# A nanobody against a DUF5615 domain-containing protein

Target, a DUF5615 domain-containing protein from Bacteroidota: MNLLLDANISWRLIRLLTPHFEQIHHVEKCGLPIPASDIEIWNWAKANDAIIVTNDDDFYHFLAQKGFPPKIVLLRIGNQSTSHIQELIIRNRQQILALSESEQHGILEIV

Starting nanobody, numbered sequentially along the chain: DVQLVESGGGLVQPGGSLRLSCAASGFTSSIRLMGWFRQAPGKEREFIGSIRWSGDRPFYAVSEKGRFTISRDNSKNTLYLQMNSLRPEDTAVYYCAAIGPEREPMFGRYWGQGTLVTVSS

Predicted complex (target, then binder):
Amino acid sequence: MNLLLDANISWRLIRLLTPHFEQIHHVEKCGLPIPASDIEIWNWAKANDAIIVTNDDDFYHFLAQKGFPPKIVLLRIGNQSTSHIQELIIRNRQQILALSESEQHGILEIV
Amino acid sequence: DVQLVESGGGLVQPGGSLRLSCAASGFTSSIRLMGWFRQAPGKEREFIGSIRWSGDRPFYAVSEKGRFTISRDNSKNTLYLQMNSLRPEDTAVYYCAAIGPEREPMFGRYWGQGTLVTVSS
């Protein structure tokens, strides 16, 4: 599974998540503008077969309008440490895999 | 599961107005967003706009020219589409969509069966 981390998630997670996933990207490290718009993030993730990891619920509008791919992991958490976000993503790896394989679901909420 | 039923379609003259409704039932407390699409004969389904269930401003398609207004009434679990200054090219089946769970924590897009709007003299 390939992940694309949104700007509000520390790019330091690239190294920490790499052992658990096929590839980890970050919007500030992948050639997108800084800051990238949500539509630019969406289009990059689609072109690169990546799952978007974000806390921005505006991505519900993109699922409604455009469907999937890309798939979205939505973190429904407050301000959290990088280590807590790491733990949440790793703990939910099997659900993220199930999302990636689903023909019916486009968003996984992690609380 | 979420079930969606559109209503309010019918025949209307050019320049007229029409208000569509979409009633949601089932696991409505888990709905995250609802929206409107339309499909004219021989064309692909076209996005009109959407609104988050938390009461934020609607998000409209870039091509939308401001004749349509999306709103919702949470007390009735109902989404509305107010269409003004209707033209013959607005003739289409109008579909309601929702983002909601089939199986939490996973969310997908649900569709209604559609309501026909015909704009003709």
């Amino acid at each position: 599974m390939n992940l694309l981390l949104d700007a509000n998630i520390s790019w330091r997670l690239i190294r920490l998540l790499t052992p658990h996933f096929e590839q980890i990207h970050h919007v500030e490290k992948c050639g997108l503008p800084i800051p990238a718009s949500d539509i630019e993030i969406w289009n990059w993730a689609k072109a690169n077969d990546a799952i978007i990891v974000t806390n921005d619920d505006d991505f519900y509008h993109f699922l409604a309008q455009k469907g999937f791919p890309p798939k979205i992991v939505l973190l429904r958490i407050g301000n959290q440490s990088t280590s807590h976000i790491q733990e949440l993503i790793i703990r939910n790896r099997q659900q993220i895999l199930a999302l990636s394989e689903s023909e019916q679901h486009g968003i996984l909420e992690i609380v | 599961d979420v079930q969606l039923v559109e209503s309010g379609g019918g025949l209307v003259q050019p320049g007229g107005s029409l208000r569509l409704s979409c009633a949601a039932s089932g696991f409505t407390s888990s709905i995250r967003l609802m929206g409107w699409f339309r499909q004219a004969p021989g064309k692909e389904r076209e996005f009109i706009g959407s609104i988050r269930w938390s009461g934020d401003r609607p998000f409209y398609a870039v091509s939308e020219k401001g004749r349509f207004t999306i709103s919702r009434d949470n007390s009735k679990n109902t989404l509305y589409l107010q269409m003004n200054s209707l033209r013959p090219e607005d003739t289409a089946v109008y579909y309601c969509a929702a983002i909601g769970p089939e199986r939490e924590p996973m969310f997908g897009r649900y569709w209604g069966q559609g309501t026909l709007v015909t704009v003709s003299s």

All structures and outcomes here are computed predictions, not laboratory measurements.

## CDR1, CDR3 and the target surfaces around Y60 and H105

Q: What does R32H/G108N, in CDR1 and CDR3, do to the starting nanobody?

A: It is predicted to be very harmful, so the start remains the parent, the best design so far. Binder H32 still lies against target Y60, but trades arginine's salt bridge with target E109 for hydrogen bonds to R76 and E109. Binder N108, like the glycine, only grazes the target. Losing the charge pair may be the cost, though neither substitution is tested alone.

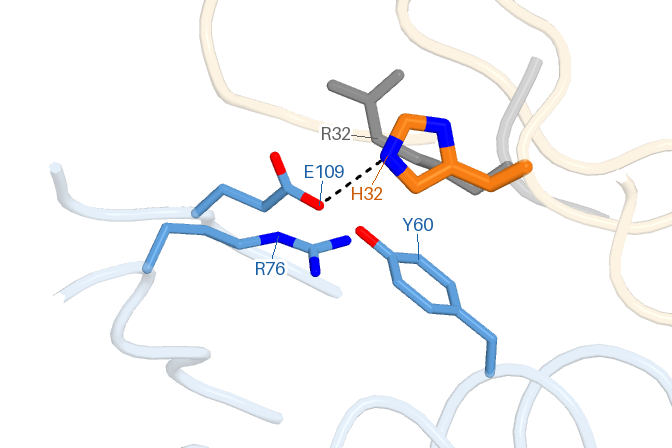
R32H near target Y60, R76 and E109, with the old side chain gray, the new one orange and target residues blue. Dashes in these pictures mark polar contacts in a single prediction; the text follows the consensus of the predictions, so the two can differ.

Q: How does G108R fare in CDR3?

A: This mutant is predicted to be helpful and becomes the parent. Arginine reaches a target loop that glycine hardly meets, resting on Q104 and H105 and hydrogen-bonding to Q104. Binder R109 also gains a hydrogen bond to the backbone of target L63. These additions probably explain the gain.

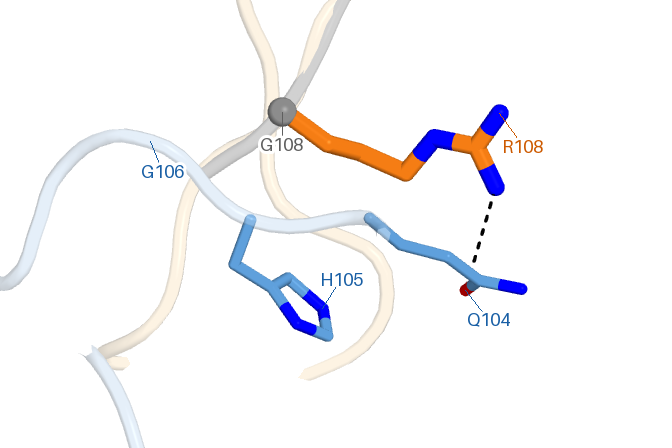
G108R beside target Q104, H105 and G106.

Q: What follows from M106Y, in the same loop?

A: It is predicted to be harmless but no improvement, and the parent stays. Tyrosine keeps methionine's contacts with target Q95, L99, H105 and L108, loses A98, and adds a hydrogen bond to the Q95 backbone. This partly nonpolar patch seems to accept either large side chain.

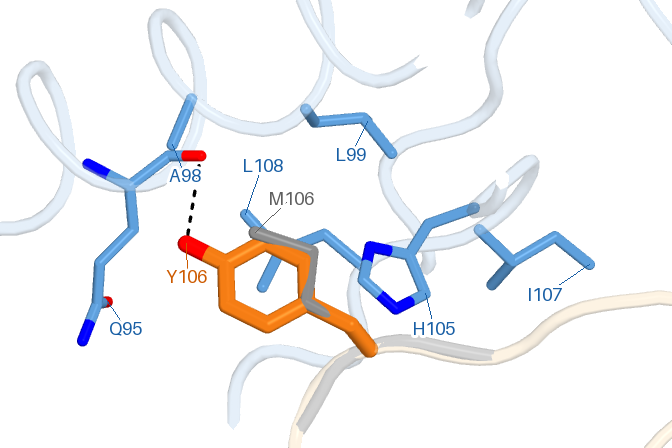
M106Y among target Q95, A98, L99, H105 and L108.

Q: What is the effect of L33N/I99Y, in CDR1 and CDR3?

A: The pair is predicted to be strongly harmful and is dropped. Binder N33 hydrogen-bonds to target H61 where leucine packed, and binder Y99 adds a bond to the backbone of target L63. However, binder F37 loses target A64 and Q65, and binder F107 loses its backbone bond to target G106. The bulkier tyrosine may wedge the surfaces apart, although N33 could share the blame.

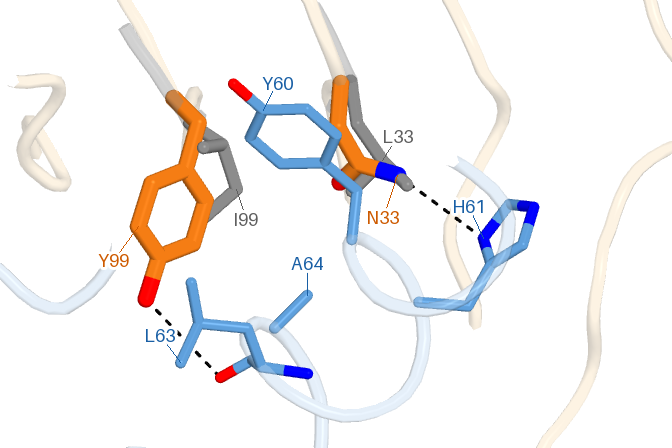
L33N/I99Y with target Y60, H61, L63 and A64.

## The three CDRs, the H61 helix and the H105 loop

Q: What happens with R52L/S54R/M106Y, spanning CDR2 and CDR3?

A: The combination is predicted to be helpful, and all three substitutions carry forward. Binder L52 gives up arginine's salt bridges to target D57 and D58, keeps its packing against D57 and H61, and adds Y60. Binder R54 sits near target R76, a like-charge pairing that offers no obvious benefit. Binder Y106 again bonds to the backbone of target Q95. Since M106Y alone is neutral, the gain probably involves CDR2, perhaps through leucine's nonpolar fit on the helix.

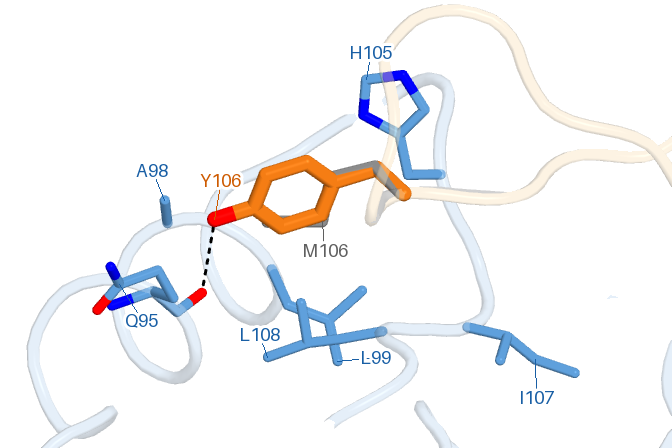
M106Y with target Q95, L99, H105 and L108.

Q: Does F59Y in CDR2 change the picture?

A: The prediction is that it is harmless, with no gain, so the parent keeps F59. Either ring rests on target H61, and the added hydroxyl finds no new partner.

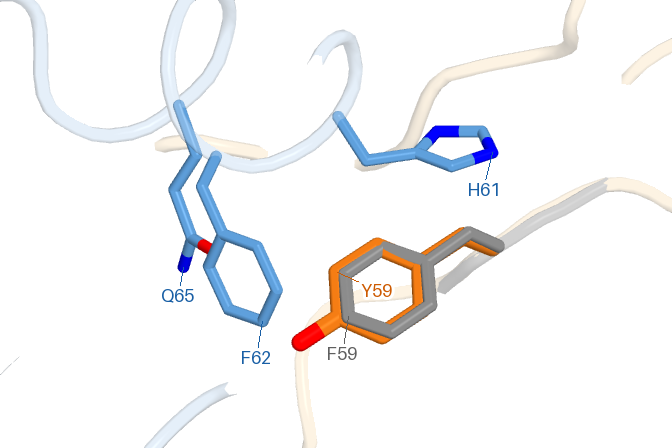
Binder F59Y near target H61, F62 and Q65.

Q: How does R32Y/Y106F/R108E, in CDR1 and CDR3, compare with the parent?

A: It is predicted to be very harmful and is discarded. The mutant cannot be placed reliably on the target, so its contacts are unknown. It removes the charge that pairs with target E109, the hydroxyl near target Q95 and the arginine lying on target H105. Any of these losses could matter.

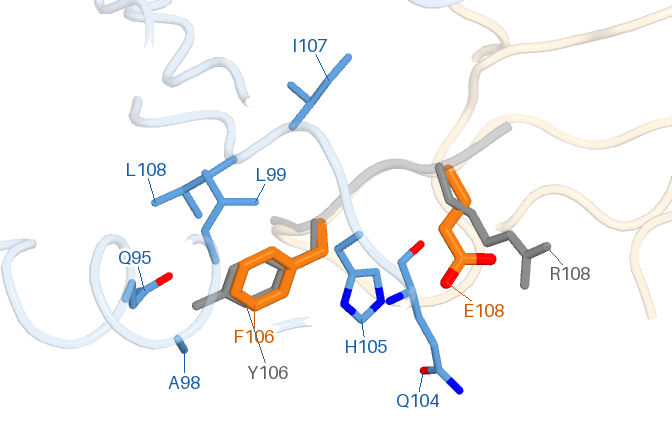
Y106F/R108E with target Q95, L99, Q104, H105 and L108.

Q: What does L33A do in CDR1?

A: This substitution is predicted to be helpful and enters the parent. Leucine lies against target Y60 and H61, whereas alanine only brushes Y60. Meanwhile, binder R109 gains a hydrogen bond to the backbone of target Q65. A smaller residue may let the rest of the binder settle more favorably on the helix.

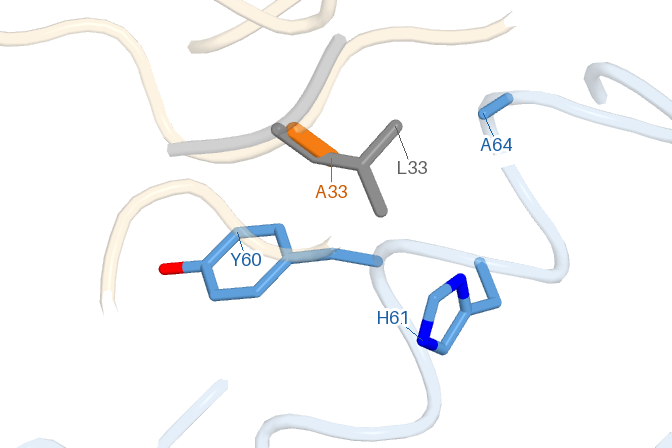
L33A facing target Y60, H61 and A64.

Q: What comes of S50Q in CDR2?

A: It is predicted to be severely harmful, and S50 stays. Glutamine keeps a hydrogen bond to target H61, presses against that residue and also bonds to the Y60 backbone. Binder R109, however, loses its bond to target Q65. The longer side chain may crowd a space that serine already fits.

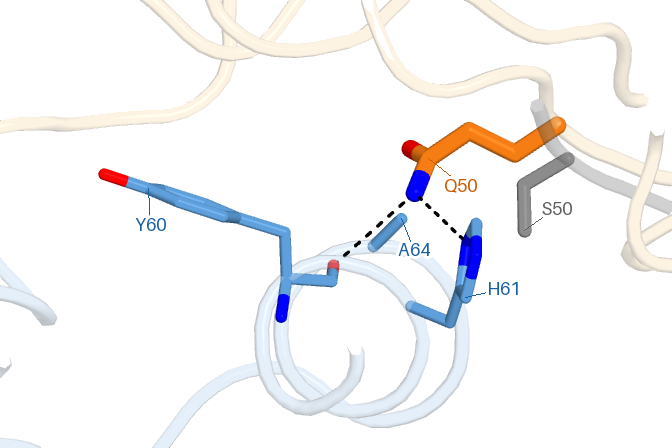
S50Q beside target Y60, H61 and A64.

## CDR3 along the target strand, CDR2 along the helix

Q: How does the parent respond to E102N in CDR3?

A: The mutant is predicted to be harmless, about level with the parent, and is not adopted. Asparagine preserves glutamate's hydrogen bond to target H105 and adds one to Q104. A negative charge therefore seems unnecessary here.

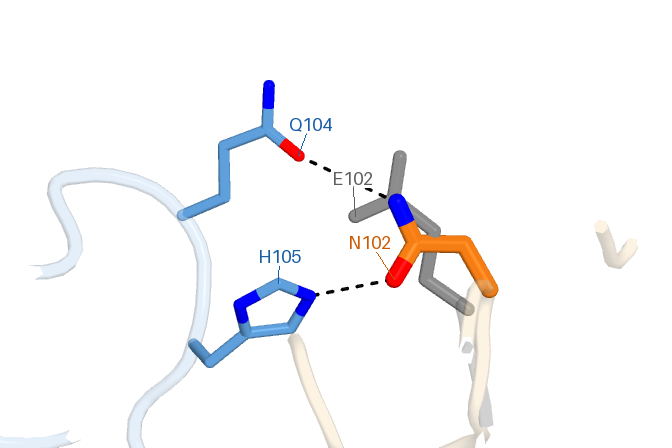
E102N next to target Q104 and H105.

Q: What about I99V/Y106L/F107I, all in CDR3?

A: Together they are predicted to be harmless without being better, leaving the parent unchanged. Binder V99 still touches target L63 and A64. Binder L106 loses target Q95 but holds L99, H105 and L108. Binder I107 retains phenylalanine's packing and its backbone bonds to target G106 and I107. These sites appear to allow some exchange among hydrophobic side chains.

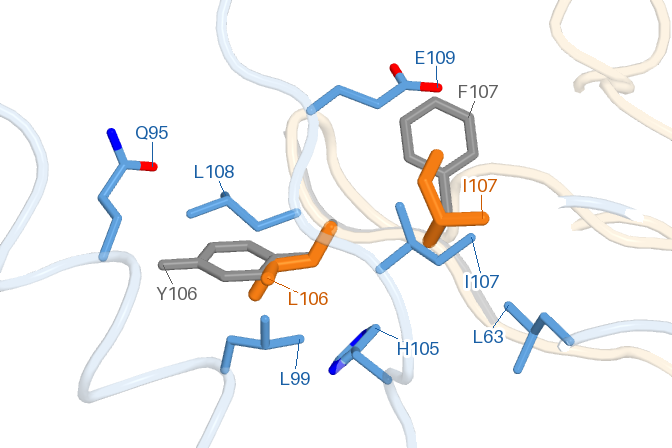
Y106L/F107I with target Q95, L99, H105, I107, L108 and E109.

Q: Where does S50R in CDR2 lead?

A: Arginine is predicted to be very harmful here and is rejected. Beyond serine's bond to target H61, it packs against that ring and bonds to Q65, while binder R32 gains a bond to target Y60. The contacts do not explain the decline, but both long replacements for S50 fare badly, suggesting limited room.

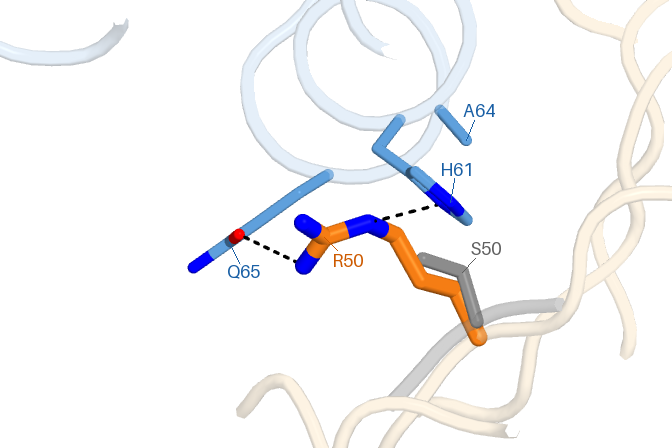
S50R near target H61, A64 and Q65.

Q: What is the outcome of I99R in CDR3?

A: It is predicted to be highly harmful, so the parent stands. No dependable model of the complex emerges. Isoleucine sits on target L63 and A64, nonpolar residues that probably accommodate a long, charged side chain poorly.

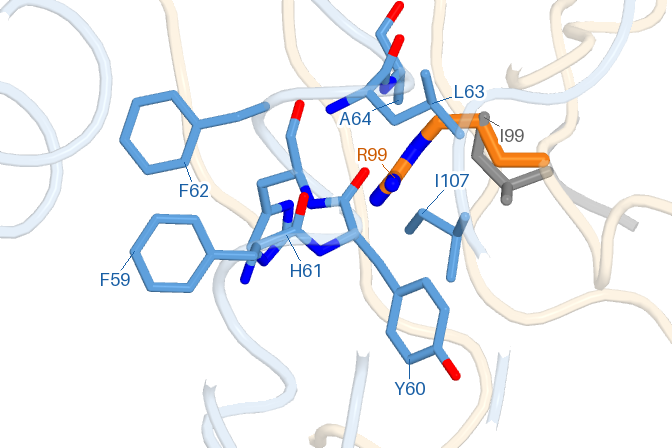
I99R laid onto the parent's pose, with target Y60, L63, A64 and I107.

Q: How does the CDR3 pair E102F/F107R perform?

A: It is predicted to be very harmful and is set aside. Its placement on the target is uncertain. Phenylalanine cannot reproduce glutamate's side-chain hydrogen bond to target H105, and arginine brings charge to where a ring lay against target I107 and E109. Either could be responsible.

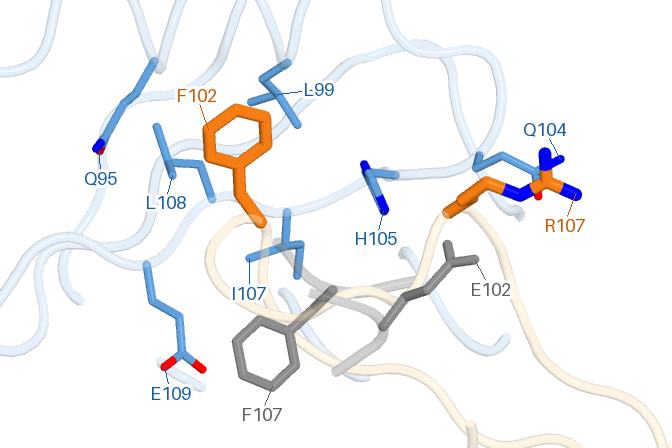
E102F/F107R laid onto the parent's pose, with target Q104, H105, I107 and E109.

Q: What does L52W bring to CDR2?

A: Tryptophan is predicted to be strongly harmful, and leucine is retained. The new ring still meets target D57 and Y60 but loses H61. It may be too large or rigid to follow the helix surface.

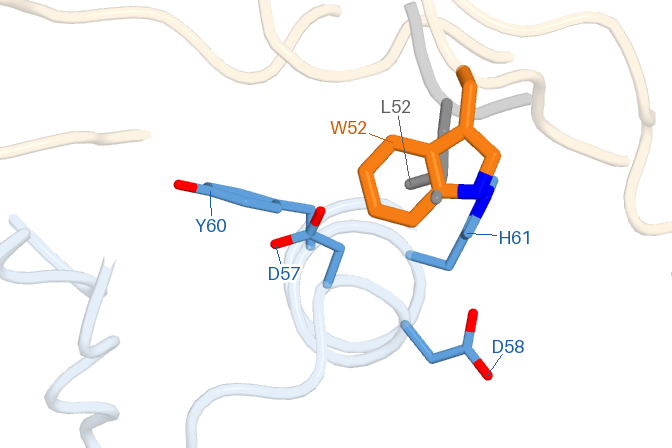
L52W with target D57, D58, Y60 and H61.

Q: What results from F59W/I99G/R108G, across CDR2 and CDR3?

A: This mutant is predicted to be severely harmful and is not kept. It yields no trustworthy pose. It enlarges the ring on target H61 and removes the side chains that meet target L63, A64, Q104 and H105. Undoing the helpful G108R plausibly contributes, but the effects cannot be separated.

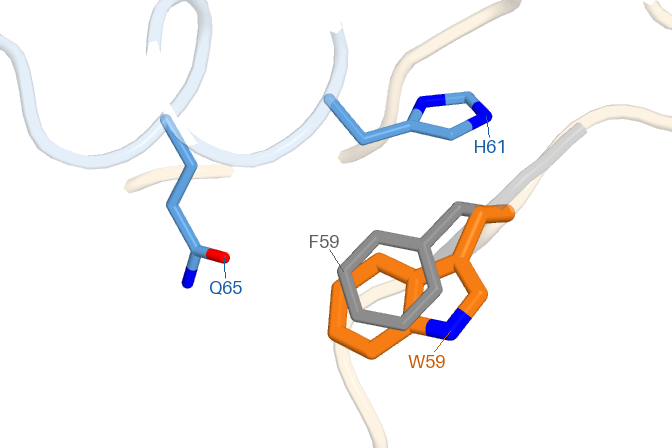
Binder F59W laid onto the parent's pose, with target H61 and Q65.

Q: How does E102A/Y106N/R108F in CDR3 turn out?

A: The trio is predicted to be very harmful and is dropped. The binder shifts, and its A102 now rests on target H105 and forms a backbone bond with I107. Binder N106 only skims target H105, abandoning tyrosine's broad patch, and binder F108 makes no lasting contact. Binder P105 also loses target L108 and E109, and binder F37 loses target Q65. CDR3 seems to lose much of its anchoring, though no single substitution can be blamed.

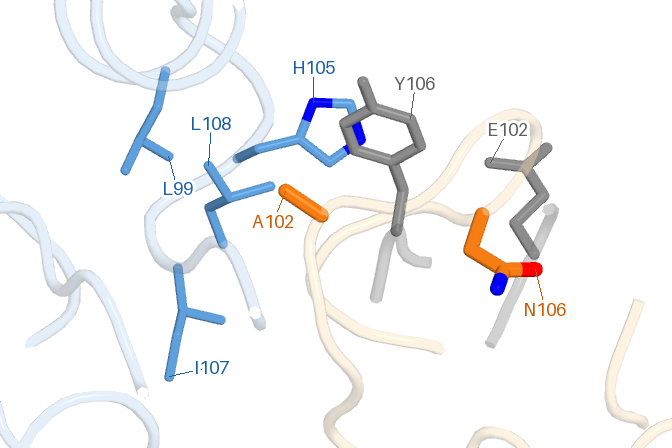
Y106N/E102A with target L99, H105, I107 and L108, the parent laid onto the mutant's pose.

Q: What does I99V/P105G do in CDR3?

A: It is predicted to be helpful and becomes the parent. Binder V99 keeps target L63 and A64, while binder G105 loses proline's contact with target L108 but preserves the backbone bond to E109. Binder A33 now packs against target Y60, and binder E102 against target Q104 and H105. A slimmer, more flexible loop may seat better, but neither substitution is isolated.

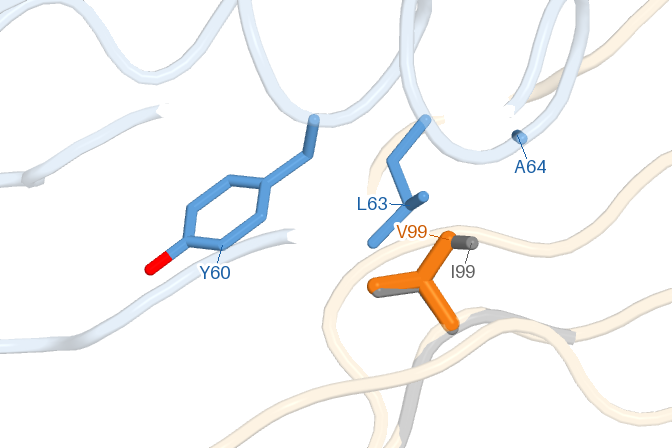
I99V beside target Y60, L63 and A64.

## The whole interface

The best design carries L33A/R52L/S54R/I99V/P105G/M106Y/G108R. It is predicted to be far better than the start, with a confidently modelled interface.

Final nanobody: DVQLVESGGGLVQPGGSLRLSCAASGFTSSIRAMGWFRQAPGKEREFIGSILWRGDRPFYAVSEKGRFTISRDNSKNTLYLQMNSLRPEDTAVYYCAAVGPEREGYFRRYWGQGTLVTVSS

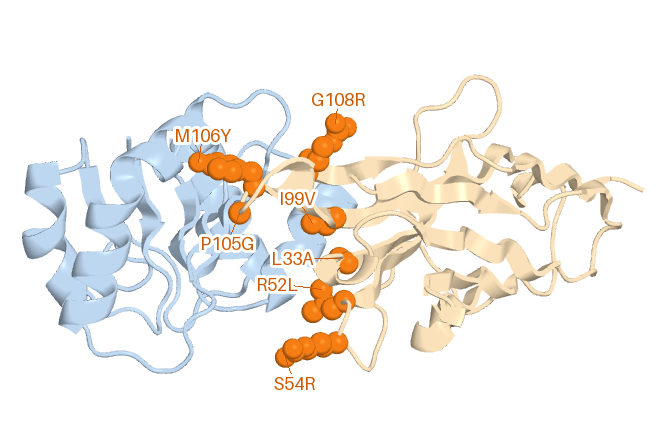
The final complex, with the target pale blue, the binder pale orange and side chains that differ from the start as orange spheres.

On the target helix from D57 to Q65, the predictions favor modest binder side chains: alanine at 33, serine at 50 to bond with target H61, leucine at 52, and valine or isoleucine at 99. Binder aromatics F37, F47 and F59 surround them, with tyrosine also accepted at 59. Binder R109 bonds to the helix backbone, and binder R32 links target Y60 and E109.

Along the target strand from G106 to E109, the favored designs keep backbone hydrogen bonds from binder positions 105 and 107, with a hydrophobic side chain at 107. They also place a sizable, largely nonpolar residue at binder position 106 against target L99 and L108, and turn a polar residue at 102 and arginine at 108 toward target Q104 and H105.

The predictions argue against long side chains at binder position 50, tryptophan at 52 and arginine at 99. Replacing R32, putting tyrosine at 99, or introducing a small polar residue at 106 or charge at 107 also looks risky, though that evidence comes only from combined substitutions. Overall, they favor a close, uncrowded fit over extra hydrogen bonds.